Redesigning a minibinder for a CDI immunity protein

The target is a CDI immunity protein domain-containing protein from Bacillaceae.

Target sequence: MEDMQRKLISYFYHHMGDGKFLRIIRSYANGEGYGTEYARFVFADYYEEWEEDYFGKEGIAYYIDRPAVEEDQEIILDYPTFYKYLREECVRYLKDYPQDKSEVEEQLERIKERFNIQEF

Starting binder: MRRRYRRRSLEEAARVLREIARDIGISPENAEIAAEYLREPVLSNAAQERLKELLPPSASREQRLYFVSLVRAIRRGMSLEEVREIVRRAFQ

Backbone model:
Amino acid sequence: MEDMQRKLISYFYHHMGDGKFLRIIRSYANGEGYGTEYARFVFADYYEEWEEDYFGKEGIAYYIDRPAVEEDQEIILDYPTFYKYLREECVRYLKDYPQDKSEVEEQLERIKERFNIQEF
Amino acid sequence: MRRRYRRRSLEEAARVLREIARDIGISPENAEIAAEYLREPVLSNAAQERLKELLPPSASREQRLYFVSLVRAIRRGMSLEEVREIVRRAFQ
């Protein structure tokens, strides 16, 4: 299960493409969802408790729909797991775009602060 | 899986929205403004606030939240019958 989640989240970043990476992390830092018709994410406060799609008071949901994948996927992560996978993707991104290191680090700090993420 | 609804064209979604406009008390002009937000795959915080502002001044905070939820559901393909049921419960 965790291996499949990691693969699907990695695929989300791949599908969106590196040209959108900074826009994605800025949206994370602002606590706002973002995406396209076929690949998108929202934070928990996007839904009210009575809505069918409500998934809890905290967390992030990724939706990857056909035809980007063979079957529609929904991946719900808690904030520590979300941040762990984000850090991995930042490492990959910065190998190709080292000039963006300062902004990536700034946005990571904003994200950690917003979601009260603890690293041990 | 969330496959309760089938995809629909944005034109069909806009027609559903216009059909309920009278029932929720929004003007035809404001219904057309709301229909523009059907294009957005994810509604920004600003878009959600703008949608809430399209309802009449008499609308409650809860009704404004239901309207934002309806816009998302209409885009996702909720049937007119289901939309009317929600409108009846929340706005009437």

Nothing here was measured in a lab: all structures and effects on binding are computed predictions.

The first step makes the substitutions R3→M, L43→F and R72→M in the binder. Loop residue R3 has no lasting contact, while L43 and helical R72 both pack and hydrogen-bond with target Y46, and R72 also forms a salt bridge with target E51. The predicted binding outlook is strongly negative. The variant has no reliable placement on the target. Methionine cannot make arginine's polar bonds, a plausible cause, though the other substitutions may share the blame.

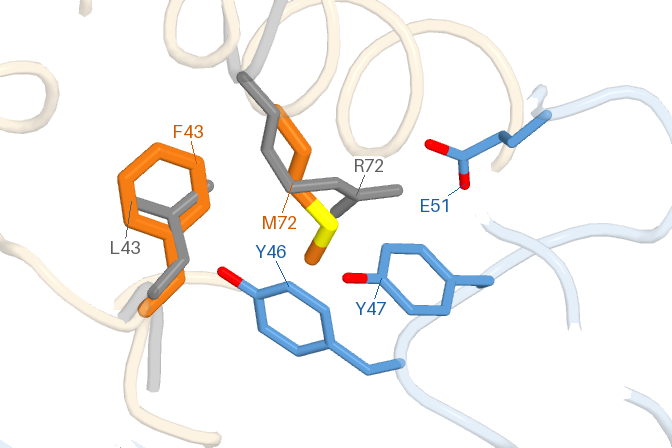
R72→M and L43→F near target Y46, Y47 and E51, with old side chains gray, new ones orange and target residues blue. The close-ups each come from a single predicted structure, whose polar contacts are dashed; a bond that most other predictions lack is treated as absent in the text.

Next come R6→E, R7→P and L65→K. In the binder's opening loop, R6 is free and R7 forms salt bridges with target E37 and D65; helical L65 rests on target E48. With these substitutions, the binder is predicted to grip far worse. Again no dependable complex emerges. Trading two arginines for glutamate and proline probably weakens the loop's attraction to this acidic surface.

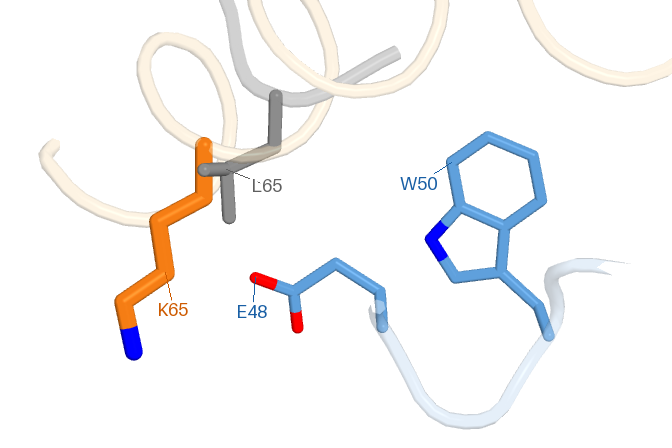
L65→K beside target E48 and W50.

Another step changes four loop residues: R2→L, R7→F, P41→D and V42→T. R2 pairs with target D53 and E74, and R7 with E37 and D65. Binder P41 lies on target T36 and E37, and binder V42 nestles among target G33, Y34, R40, V42 and Y46. The model predicts severely impaired binding. Its placement of the binder is uncertain, but the chemistry suggests several problems: lost salt bridges, an acid beside E37, and a polar group in a largely nonpolar site.

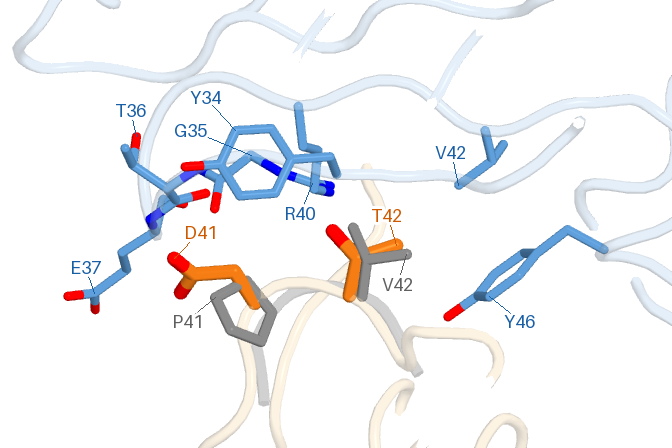
V42→T and P41→D near target Y34, T36, E37, R40, V42 and Y46.

R7→K is tried alone, replacing the arginine that lies against target E37 and bridges it and D65. This variant is predicted to be an improved binder and becomes the running best. Lysine keeps the positive charge but here retains only the E37 salt bridge, so the contacts do not explain the gain.

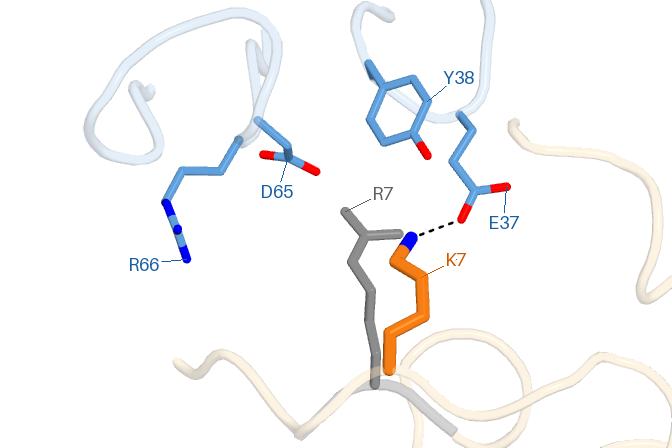
R7→K near target E37, Y38, D65 and R66.

The following step combines L43→M, Q48→M and Y66→F. Binder L43 and helical Q48 both lean on target Y46, and helical Y66 lies against target W50. Compared with the running best, the combination produces looser predicted binding. M43 preserves leucine's contacts, but M48 and F66 only graze their partners. Poorer packing on the two aromatic rings may be the cost.

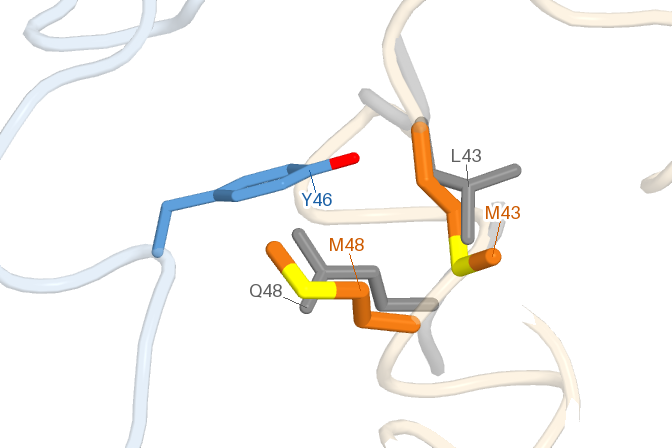
L43→M and Q48→M beside target Y46.

N45→K, Y66→L and I74→M all fall in binder helices. N45 touches target E32 and shares a backbone hydrogen bond with it, Y66 sits on target W50, and I74 has no regular partner. The predicted binding call is a loss. K45 keeps the E32 contacts and adds a hydrogen bond to target G31's backbone and a salt bridge with D45, though it nears the positive R114. M74 stays free, and L66 still touches W50. Since both variants lacking Y66 lose, tyrosine may fit there better.

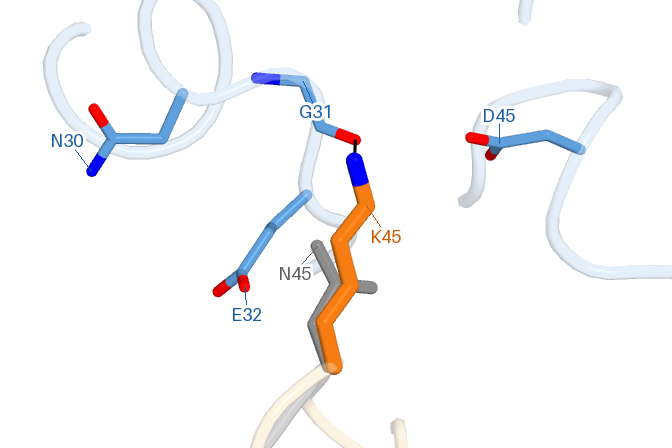
N45→K near target N30, G31, E32 and D45.

Then come M1→Q, R3→F, L65→M and S69→R. In the running best, M1 touches target Y63, R3 touches E52 and L65 touches E48, while helical S69 fits against W50 and E51 and hydrogen-bonds to E51. The computed outlook for binding is sharply negative. Q1 and F3 disengage, and M65 stays on E48. R69 still meets W50 and E51 but loses the hydrogen bond without gaining a salt bridge. A long side chain may not suit this spot, even with a complementary charge.

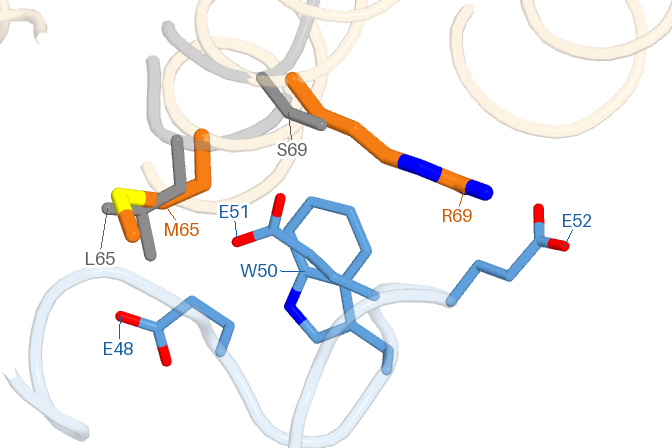
S69→R and L65→M near target E48, W50, E51 and E52.

R89→E reverses a charge in the binder's last helix, where arginine makes no sustained target contact. With it, the binder is expected to grip about the same, and the running best stands. Glutamate finds no partner either, which probably explains the indifference.

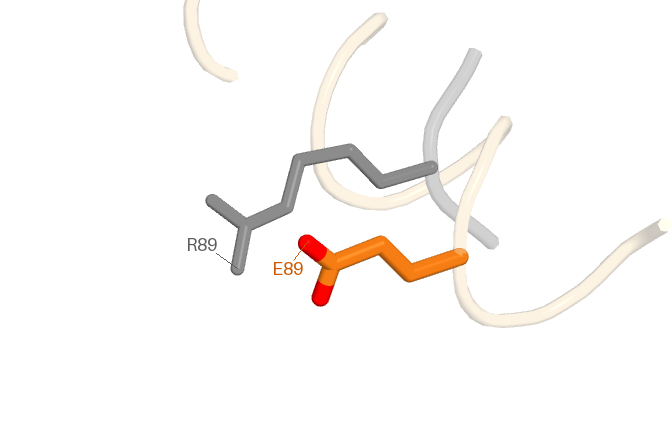
R89→E, with no target residue close enough to draw.

The next substitutions are M1→L, N45→R, R50→E and L65→K. M1 rests on target Y63, N45 on E32 and L65 on E48, while helical R50 has no partner. The model predicts improved binding, and all four enter the running best. L1 lets go of Y63, E50 is free and K65 stays on E48. R45 keeps the backbone bond to target E32, hydrogen-bonds to the backbones of N30 and G31, and forms a salt bridge with D45, despite nearby R114. Arginine's branched tip offers more hydrogen bonds than lysine's and may be the main benefit, though it is not tested alone. L65→K also appeared in an earlier losing variant, so that loss need not have come from it.

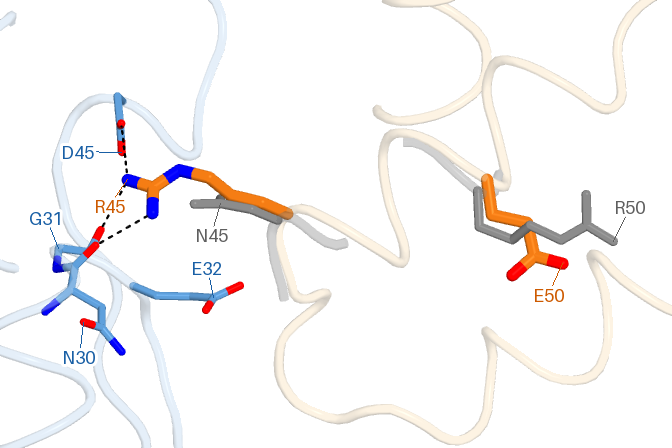
N45→R and R50→E, with target N30, G31, E32 and D45.

R3→S, P41→K and R76→Y follow. R3 touches target E52, P41 lies on T36 and E37, and helical R76 pairs with D53. The variant is predicted to be a badly compromised binder. K41 gains a salt bridge to target E37, but S3 loses contact and Y76 leaves D53 for R40. The binder shifts, and its L43 no longer packs on target Y46. One new charge pair apparently cannot make up for the disturbed fit.

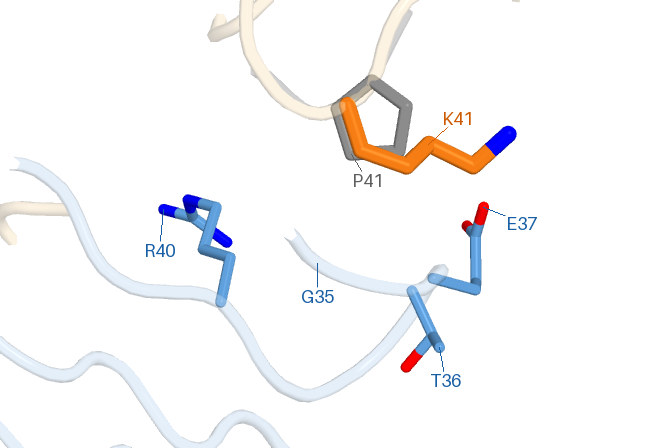
P41→K beside target G35, T36, E37 and R40.

R3→K, Y5→R and R8→Y rework the binder's opening loop. R3 touches target E52, Y5 hydrogen-bonds to it, and R8 is unengaged. Against the running best, the trio produces tighter predicted binding and is carried forward. Neither K3 nor Y8 holds a contact, but R5 forms a salt bridge with E52. Replacing a neutral hydrogen bond with a charge pair is the likeliest explanation.

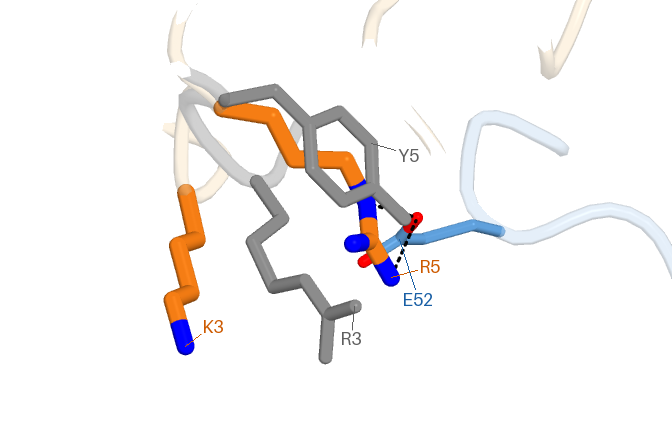
R3→K and Y5→R near target E52.

P41→G removes the proline ring that now lies across target G35, T36 and E37. The computed binding call is a loss. Glycine merely brushes target T36 and R40, and binder K65 comes off target E48. This single substitution shows that P41 matters in the model, probably by both supplying packing surface and stiffening its loop.

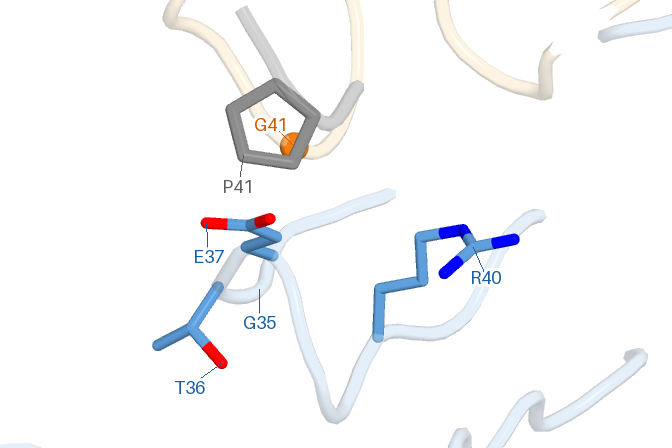
P41→G near target G35, T36, E37 and R40.

The next step brings L43→K, A46→G, K65→Q and R72→K. L43 holds target Y46, helical A46 skims E32, and K65 touches E48. R72 hydrogen-bonds to the backbone of target Y46, packs against Y46 and Y47, and pairs with E51. The predicted binding outlook is very poor. No trustworthy bound arrangement is found. A charge in place of leucine could spoil the packing on Y46, and glycine could loosen the helix.

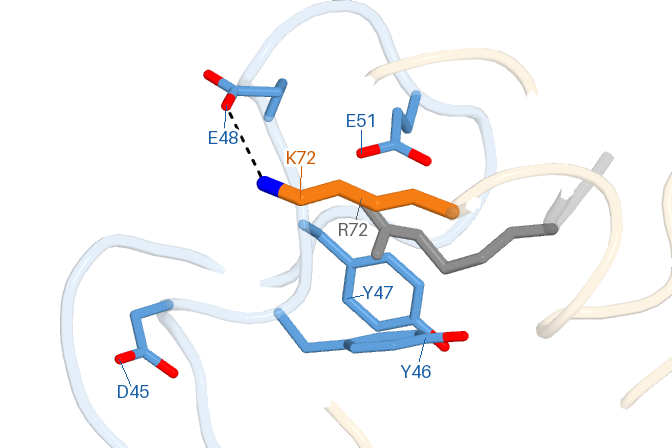
R72→K among target D45, Y46, Y47, E48 and E51.

R5→V, L43→I and Q48→L replace the binder's partner for target E52, its leucine on Y46, and a glutamine now just brushing Y46. With these, the modelled grip is far worse. V5 loses the salt bridge, and I43 keeps the backbone bond but no longer packs on Y46, although L48 does. Binder R45 gains a bridge to target E32 and moves away from N30 and R114, while K65 leaves E48. The lost E52 pairing and isoleucine's different branching are both plausible causes.

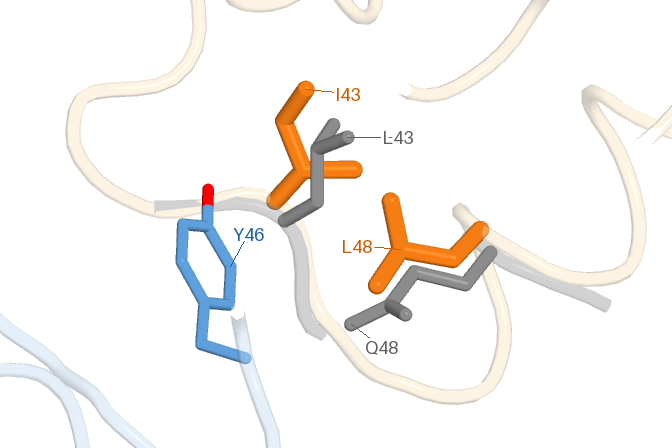
L43→I and Q48→L beside target Y46.

K7→W, P41→F and R72→K are tried together. K7 pairs with target E37, P41 covers G35 through E37, and R72 engages Y46, Y47 and E51. The model predicts impaired binding. W7 trades the salt bridge for packing on E37 and R40 and a hydrogen bond to E37's backbone. F41 loses G35, and K72 keeps its polar bonds but loses Y47. Binder R45 picks up target E32, but L43 stops packing on Y46. Several small losses of fit may add up.

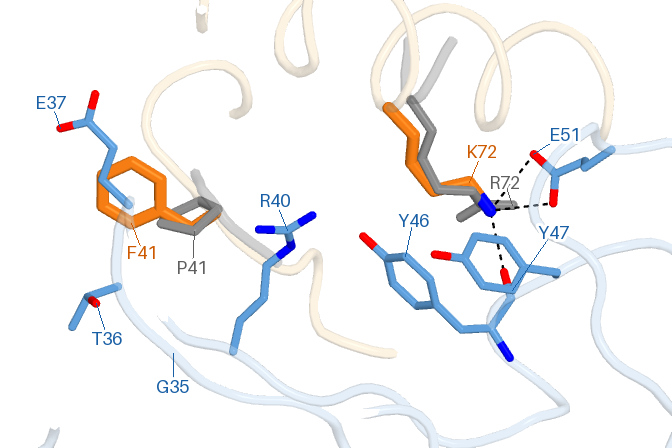
R72→K and P41→F near target T36, E37, Y46, Y47 and E51.

Another step makes L1→F, R4→H, Q48→F and K65→M. L1 lightly touches target D72, Q73 and E74, R4 has no stable contact, Q48 grazes Y46, and K65 rests on E48. The variant is predicted to be a compromised binder. F1 just reaches E74, H4 is free, F48 packs on Y46 and M65 remains on E48. Binder R45 again bridges target E32, while R72 loses Y47. Removing two positive charges near an acidic target may outweigh the added packing.

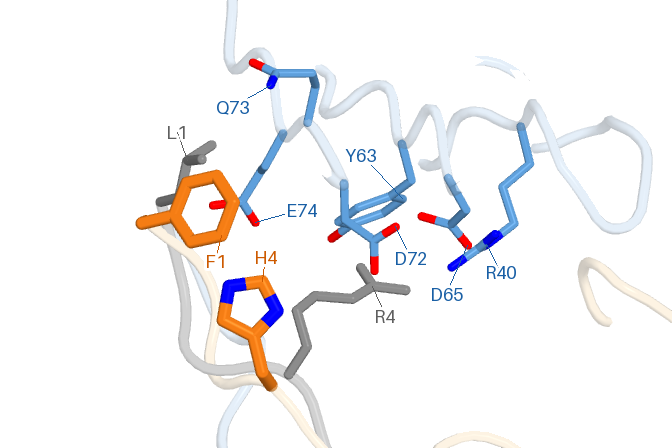
L1→F and R4→H near target Y63, D72, Q73 and E74.

P28→E, R61→E and R75→Q alter three helical binder residues, none in lasting contact with the target. Compared with the running best, they produce tighter predicted binding and are kept. The new side chains make no steady contacts either. Elsewhere, binder R2 gains a hydrogen bond to the backbone of target D53, and K65 leaves E48. The effect is presumably indirect, and these contacts do not settle its cause.

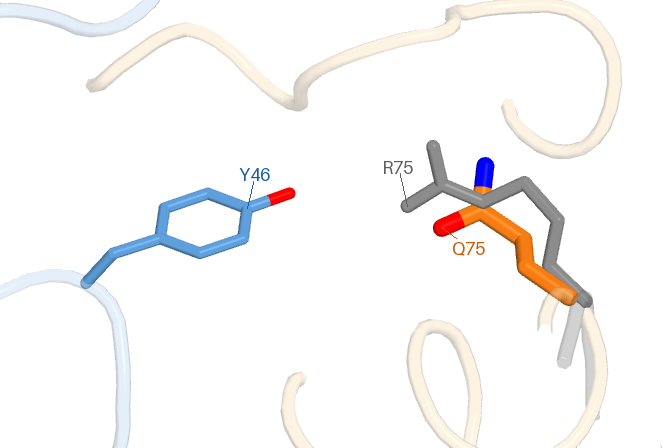
R75→Q with target Y46.

That variant is the overall best, with a confidently modelled interface and far better predicted binding than the start. It carries M1→L, R3→K, Y5→R, R7→K, R8→Y, P28→E, N45→R, R50→E, R61→E, L65→K and R75→Q.

Final binder: LRKRRRKYSLEEAARVLREIARDIGISEENAEIAAEYLREPVLSRAAQEELKELLPPSASEEQRKYFVSLVRAIQRGMSLEEVREIVRRAFQ

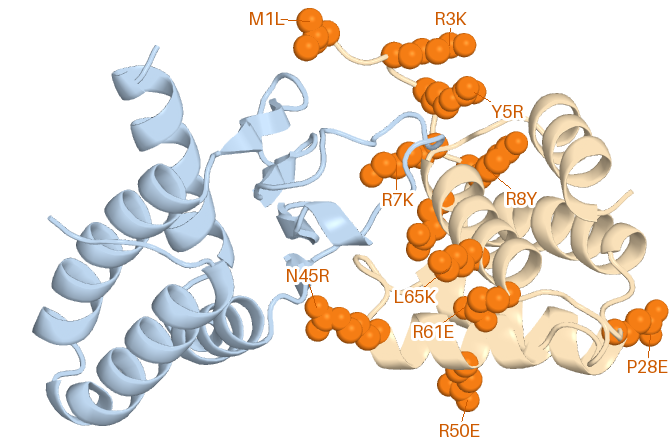
The whole final complex, with the target pale blue, the binder pale orange and side chains that differ from the start as orange spheres.

The predictions favor a closely fitted center surrounded by well-placed positive charges. At the center, keep binder P41 on target G35 through E37, a small nonpolar V42 against Y34 and its neighbors, and L43 on Y46. Target W50 appears to suit an aromatic Y66 and a small S69 that can hydrogen-bond to E51.

Around them, the favored charge pairs are binder R2 with target E74, R5 with E52, R45 with D45, and R72 with E51. Lysine is preferred at binder position 7, where it pairs with target D65 in the final model.

Avoid glycine at binder position 41, and be wary of replacing L43, enlarging S69, putting hydrophobic residues at 48 or stripping charge from the paired positions, though those warnings rest on combined substitutions. Positive charge is not needed everywhere: away from the interface, the predictions accept glutamate in place of arginine at binder positions 50, 61 and 89.